# Reading an antibody interface on a DUF2442 protein

The starting design is an antibody Fv whose loops sit across the β-strands of a DUF2442 domain-containing protein from Tistrella. All structures and outcomes here are computed predictions, with no experimental test behind them.

Target sequence: MVMGAPLPRLAEAEPLDGRRVRLLWMSGETAIVDLAPILASRRIYAPLLGNEALFRGLRIAEWGNAIQWDGDLEISAVWLHRAQCMSCN

Starting design: VH: QITLKESGPTLVKPTQTLTLTCTFSGFSLNPPLIAVSWIRQPPGKALEWLALIGFNDTKYNNPSLKSRLTVTKDTSKNQVVLTMTNMDPVDTATYYCARARVFRGLDYWGQGTLVTVSS VL: DIQMTQSPSSLSTSVGDRVTITCRASQGIKDFLAWYQQKPGKAPKLLIYQASSLQSGVASRFSGSGSGTDFTFTISSLQPEDVATYFCQQVSRAPYTFGQGTKLEIK

Here is the predicted structure of the unmutated complex.
Amino acid sequence: MVMGAPLPRLAEAEPLDGRRVRLLWMSGETAIVDLAPILASRRIYAPLLGNEALFRGLRIAEWGNAIQWDGDLEISAVWLHRAQCMSCN
Amino acid sequence: QITLKESGPTLVKPTQTLTLTCTFSGFSLNPPLIAVSWIRQPPGKALEWLALIGFNDTKYNNPSLKSRLTVTKDTSKNQVVLTMTNMDPVDTATYYCARARVFRGLDYWGQGTLVTVSS
Amino acid sequence: DIQMTQSPSSLSTSVGDRVTITCRASQGIKDFLAWYQQKPGKAPKLLIYQASSLQSGVASRFSGSGSGTDFTFTISSLQPEDVATYFCQQVSRAPYTFGQGTKLEIK
């Protein structure tokens, strides 16, 4: 069995206006991702749409595998990586 | 007040290893989005980015220098160290360390140190 | 690697003139571009970050524009103290490469 490609890992993240984020991947690649569609897709994320201070408190998870917020909210790095490619046009 | 200063030898013989220390004050590498970068500039020539080291030991080296570069940090001493192996006369340059704001650029620079590689 | 190409490589103009320097990236870099000023014997100084944002303490005659691959740096009215070499740098993907530089002189 051939092992799959390594999972994407985040090095840094920065909140922007309008529920966007800047991302630096461990690969050295950077991206800007609009999180509004992801945040709208699940009820559990509603606080992040309604509370800018909460949104801006994002942090990188222990292994770079997600971004996290207070209240046990997180979005996986895999989901973020897919989202940045879908917003490429 | 944010400052950075490069220290180390100014004359190195070919094949020797160069070790430069960047000592900085007025900021820390503990927070995210802050890093230290190394840049060099041969006399009269363009700037060349060498390396960056930042939050959570995130490191990037210029692949054009292959395995010749190592960058490390000692956050408790506010120091970053650049090591470059197998020095050659073409490596003669002014070496700078600078504070990097991730996603932005290099907002504070050291004065630079000229390193001459000569027999 | 992303190549950054500046033009012109040198420019001579008069005090009060509008100065324009361009920088082209070999791949799209969105707005991840910085502009630096370097005077002889000195370290570079950051002027513009994220293509168009003015660094704190930098004179308002300096500006930047562009996104994607084509970027422009402008001095609205050249002053004698603006004689320097100007560099762009992409900060989109490591290695974070610089342009070759543009040497600006006064006639």

Binder residues are marked VH or VL and numbered sequentially along each chain, rather than by an antibody scheme.

At the centre, VH F103 lies against target E14, R22, L23, L24 and T30. VH L33, F55 and V102 gather around target E12, while VH Y60 covers target L24 and G28. VL F32 rests on target R22, T30 and I32, and VL S92 hydrogen-bonds to target T30. Salt bridges join VH R104 to target E14 and VL D31 to target R22.

## VH P32K

What is the likely effect of VH P32K? Likely a loss in binding. The CDR-H1 proline only grazes target E12, yet the lysine variant cannot be placed reliably on the target. So small a contact does not explain the loss; proline's rigid ring may help shape the loop.

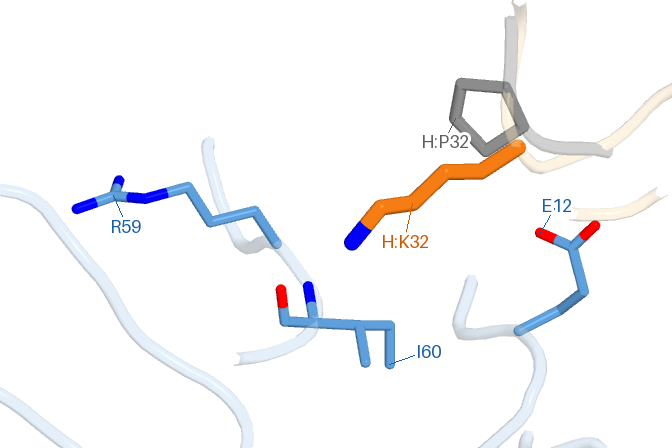
VH P32K is laid onto the earlier design's pose, with the old side chain in gray, the new one in orange and target E12, R59 and I60 in blue. Dashes in these pictures mark polar contacts in a single prediction; some don't hold up in repeat predictions, and the text doesn't count them.

## VH F55Y

Is there any binding benefit from VH F55Y? Neither benefit nor harm is predicted. Either ring at this CDR-H2 position leans on target E12, and the added hydroxyl finds no hydrogen-bond partner on the target. VH F103 picks up contact with target E12 and A13, but the starting design remains the running best.

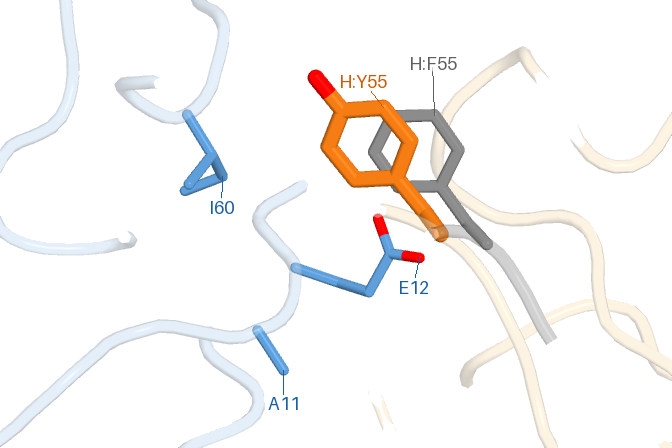
VH F55Y is shown with target A11, E12 and I60.

## VL F32W

True or false: VL F32W would impair recognition of the target? True, recognition is predicted to suffer. This CDR-L1 phenylalanine fits against target R22, T30 and I32, whereas tryptophan leaves the complex without a dependable pose. The larger ring may be too bulky for that surface.

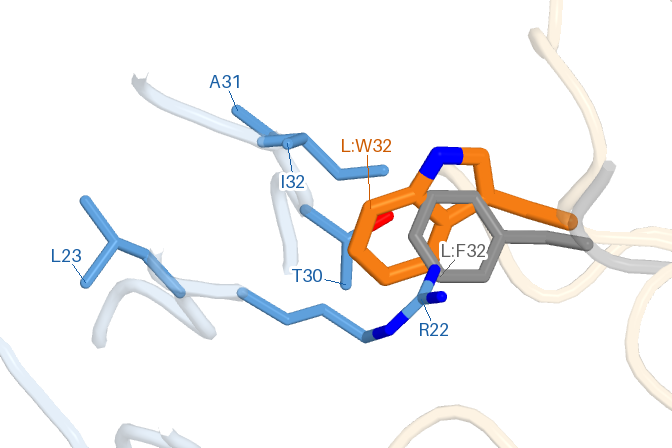
VL F32W appears beside target R22, T30 and I32.

## VH F55R

What is VH F55R likely to do? It brings a predicted gain in binding. Arginine lies against target E12 as phenylalanine did, and the binder shifts its pose. A positive side chain plausibly suits this acidic neighbour, although no salt bridge appears in this variant. The mutation is carried forward in the running best.

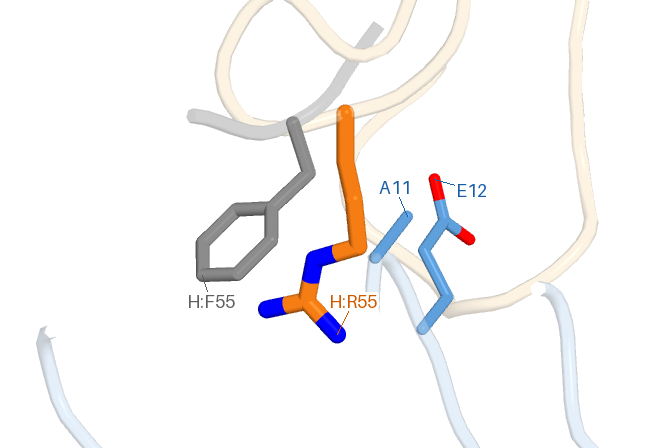
VH F55R is drawn with target A11 and E12.

## VH Y60F

Does VH Y60F offer any binding benefit? Yes, a large predicted benefit. In CDR-H2, both rings cover target L24, M26, S27 and G28, but removing the hydroxyl gives up a hydrogen bond to the backbone of target W25. Meanwhile, VH T58 gains packing against target E12 and VH L33 loses it.

A polar group must shed water to enter an interface, and this hydrogen bond may not repay that cost. VH Y60F joins VH F55R in the running best.

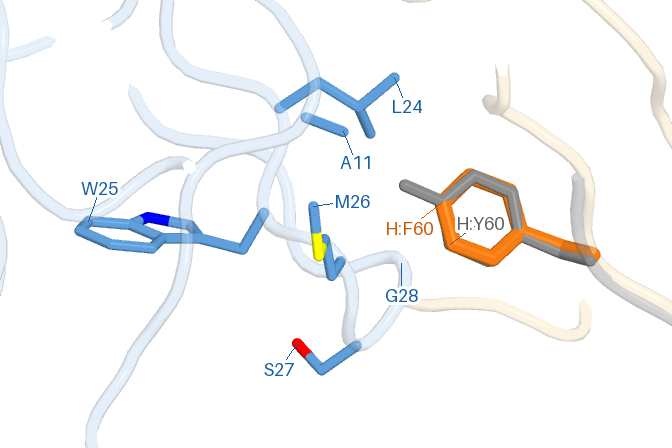
VH Y60F is shown with target A11 and the stretch from L24 to G28.

## VL R93H

Would VL R93H impair recognition? No, recognition is expected to hold steady. The CDR-L3 arginine only brushes target G28 and E29 at this stage, and histidine settles against E29. Closer packing may offset the loss of positive charge. The running best keeps arginine.

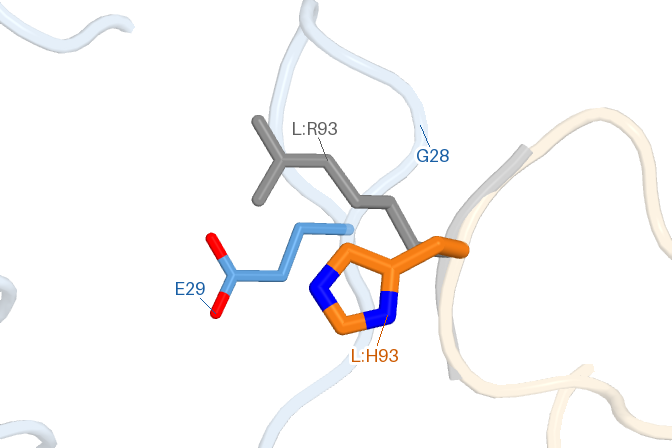
VL R93H appears with target G28 and E29.

## VH R104L

What should we expect from VH R104L? A predicted loss in binding. In the running best, this CDR-H3 arginine now sits near target R22, another positive charge. Leucine removes that apparent repulsion but hardly reaches R22. These contacts do not account for the loss, and arginine stays.

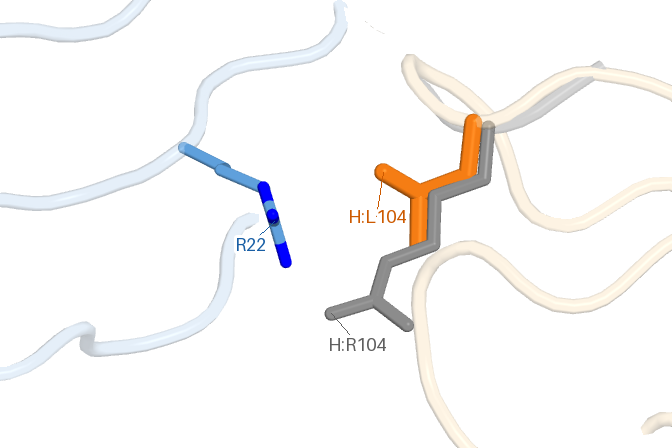
VH R104L is drawn beside target R22.

## VL K30V

Does binding benefit from VL K30V? Yes, a benefit is predicted. The CDR-L1 lysine skims target A31 and Q84, and valine only skims target I32, but the pose shifts. Salt bridges form from VH R55 to target E12 and from VH D57 to target R9. VH L33 trades packing on target R22 and L24 for E12, and VH T58 loses a hydrogen bond to that glutamate.

The gain may therefore be indirect, with a compact VL side chain letting VH settle differently. The running best takes on this mutation.

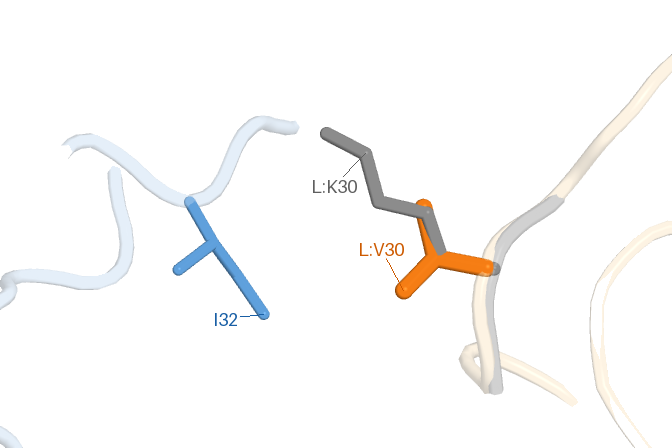
VL K30V is shown near target I32, with the old binder laid onto the new pose.

## VL Q50E

Is it true that VL Q50E would impair recognition? It is, and the predicted loss is large. The CDR-L2 glutamine scarcely meets target E14 and R22, while glutamate forms a salt bridge with R22. However, the pose moves and the earlier contacts of VH L33 and T58 return. The bridges from VH R55 to target E12 and VH D57 to target R9 break, suggesting that a locally attractive charge pair costs more elsewhere.

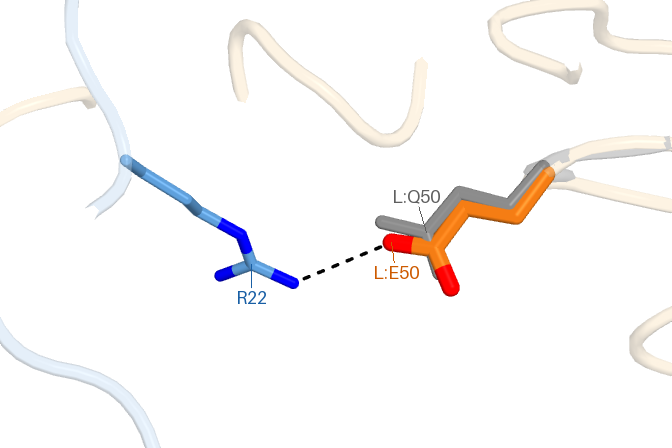
VL Q50E is shown near target R22, with the old binder laid onto the new pose.

## VL V30F

What is the likely effect of VL V30F? Binding is predicted to weaken. Valine grazes target I32, and the larger ring makes only glancing contact with target A31 and I32. VL F32 gains packing on target A31, but VH R101 loses its salt bridge to target E14. Since valine outperforms both lysine and phenylalanine, compactness may matter more here than hydrophobicity alone.

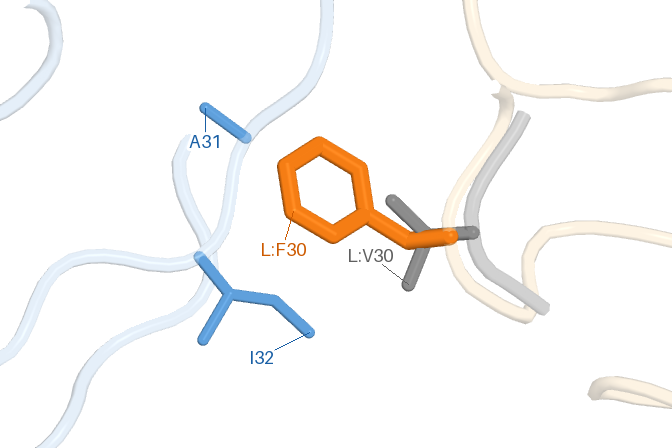
VL V30F appears with target A31 and I32.

## VH F60M

Is anything gained in binding from VH F60M? The prediction shows no gain and no harm. Methionine keeps the ring's contacts with target L24, M26 and G28 but lets go of S27. VH T58 now meets target M26, and VL Y96 packs against target G28. A flexible nonpolar chain seems an adequate substitute, though the running best retains phenylalanine.

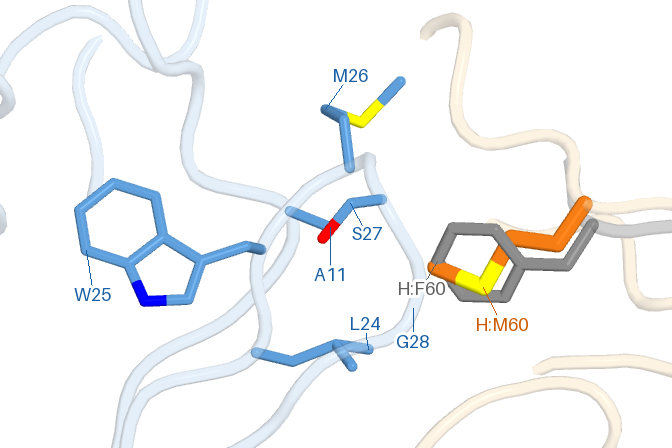
VH F60M is drawn with target L24, M26, S27 and G28.

## VH F60S

True or false: VH F60S would impair recognition? True, and severely so in the prediction. Phenylalanine spans target L24, M26, S27 and G28, but with serine no trustworthy pose emerges. A small polar side chain probably cannot cover this patch as phenylalanine and methionine do.

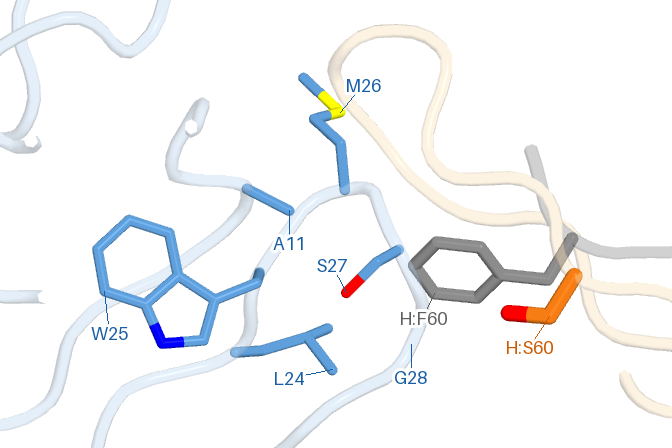
VH F60S appears beside target L24, M26, S27 and G28.

## VH R55F

What is the reversal VH R55F likely to do? It lowers predicted binding. Phenylalanine still touches target E12 but cannot keep arginine's salt bridge. The bridges from VH D57 to target R9 and VH R101 to target E14 also disappear. Arginine has now beaten phenylalanine in different backgrounds, which supports the inference that positive charge helps here.

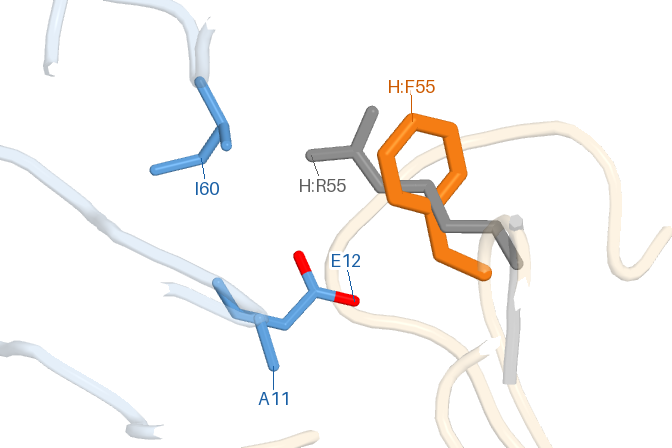
VH R55F is shown with target A11, E12 and I60.

## VH L33Y

Is there any binding benefit from VH L33Y? None is predicted, and no penalty either. Tyrosine preserves this CDR-H1 residue's backbone hydrogen bond to target E12 and its packing on E12 and E14. It also touches target A13 and hydrogen-bonds to that residue's backbone. Extra contacts need not make a better design, and leucine stays.

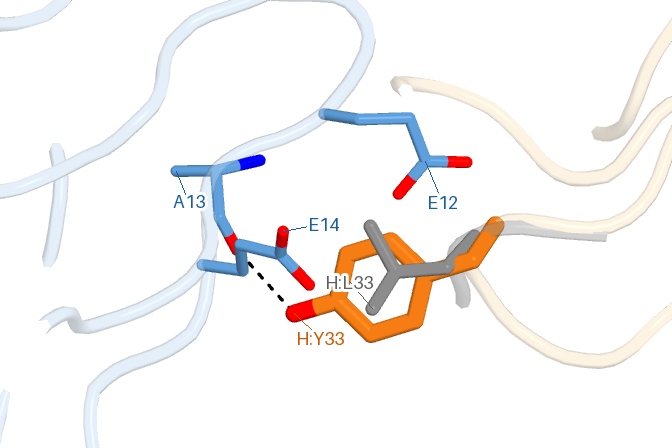
VH L33Y is drawn with target E12, A13 and E14.

## VH L33P

Would VH L33P impair recognition? Yes, predicted recognition falls sharply. Proline makes only faint contact with target E12, losing leucine's packing and backbone hydrogen bond. VH T58 also leaves target A11, and VH R101 loses its bridge to target E14. Proline has no backbone NH to donate and restricts loop shape, which could explain why it fails where tyrosine is tolerated.

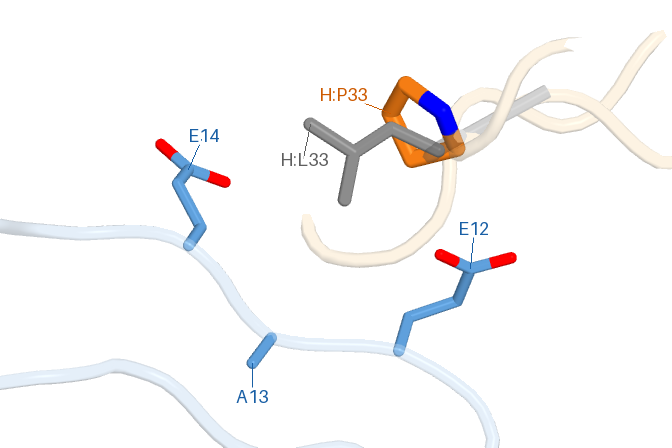
VH L33P appears with target E12, A13 and E14.

## VH F60I

What should we expect from VH F60I? Likely no real change in binding. Isoleucine holds target L24 and G28 but gives up M26 and S27. As with methionine, VH T58 reaches target M26 and VL Y96 packs against target G28, although here VH R101 loses its bridge to target E14. Nonpolar bulk again seems sufficient without a ring. The running best is unchanged.

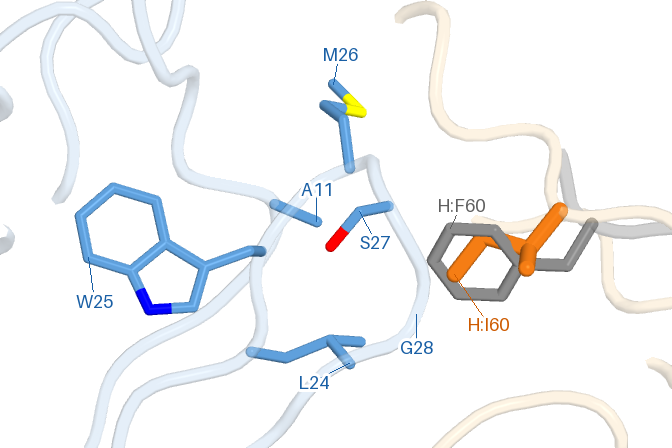
VH F60I is shown beside target L24, M26, S27 and G28.

## VH F103V

Is it true that VH F103V would impair recognition? Yes, weaker recognition is predicted. This CDR-H3 ring spreads across target A13, E14, R22, L23, L24 and T30, whereas valine reaches just target R22 and I32. The binder shifts, and VH R55 and D57 lose their salt bridges. Valine is probably too short to span the neighbouring strands and hold the pose.

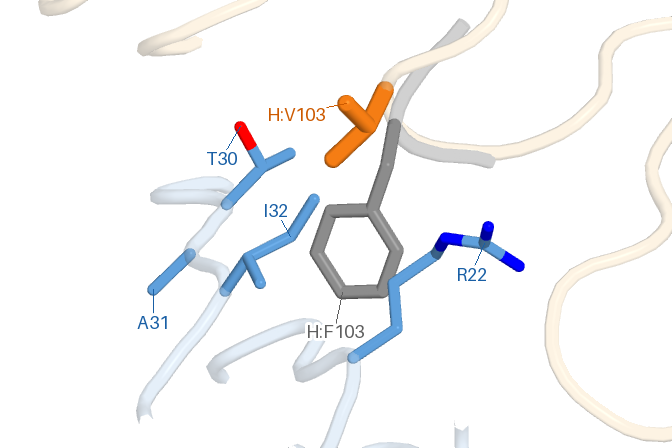
VH F103V is shown with target R22, T30, A31 and I32, with the old binder laid onto the new pose.

## VH R101Y

What is the likely effect of VH R101Y? Predicted binding stays about the same. The CDR-H3 arginine forms a salt bridge with target E14, while tyrosine makes no lasting target contact. VH F103 gains packing on target E12, which may compensate, or the bridge may simply contribute little. The running best keeps arginine.

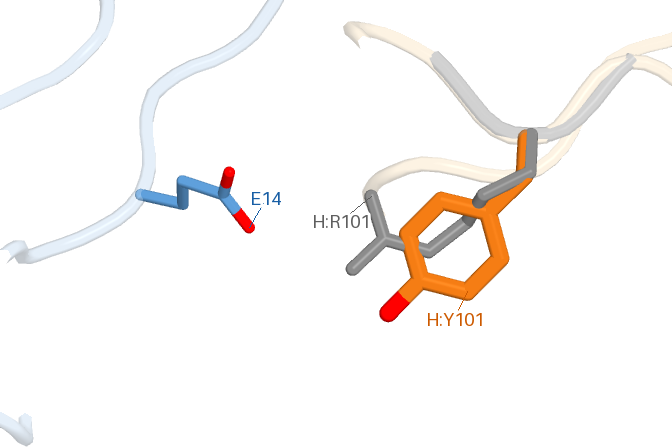
VH R101Y is drawn beside target E14.

## The resulting design

The best design overall combines VH F55R, VH Y60F and VL K30V. It is predicted to bind far better than the starting design, and its interface is modelled with confidence.

Final design: VH: QITLKESGPTLVKPTQTLTLTCTFSGFSLNPPLIAVSWIRQPPGKALEWLALIGRNDTKFNNPSLKSRLTVTKDTSKNQVVLTMTNMDPVDTATYYCARARVFRGLDYWGQGTLVTVSS VL: DIQMTQSPSSLSTSVGDRVTITCRASQGIVDFLAWYQQKPGKAPKLLIYQASSLQSGVASRFSGSGSGTDFTFTISSLQPEDVATYFCQQVSRAPYTFGQGTKLEIK

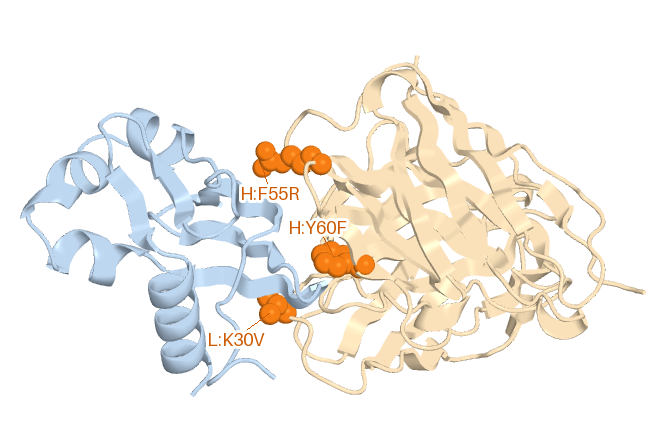
The whole final complex is shown with the target in pale blue, the binder in pale orange and the side chains that differ from the start as orange spheres.

## What this target wants from a binder

The predictions favor nonpolar cover over the target's strands and the adjoining loop. Phenylalanine is preferred to valine at VH 103, across target E14, R22 and L24, and to tryptophan at VL 32, against target R22, T30 and I32. VH 60 needs a sizeable nonpolar side chain over target L24 and G28: phenylalanine, methionine and isoleucine all serve, while tyrosine and serine fare much worse.

Around that core, they favor arginine at VH 55 facing target E12, and a compact valine at VL 30, in a pose that also pairs VH D57 with target R9. VH 33 accepts leucine or tyrosine, both of which keep the backbone hydrogen bond to target E12. The salt bridge from VH R101 appears dispensable.

The predictions argue against introducing proline at VH 33, replacing VH P32 with lysine or replacing VH R104 with leucine. They also disfavor glutamate at VL 50, whose new salt bridge comes with the loss of others across the interface.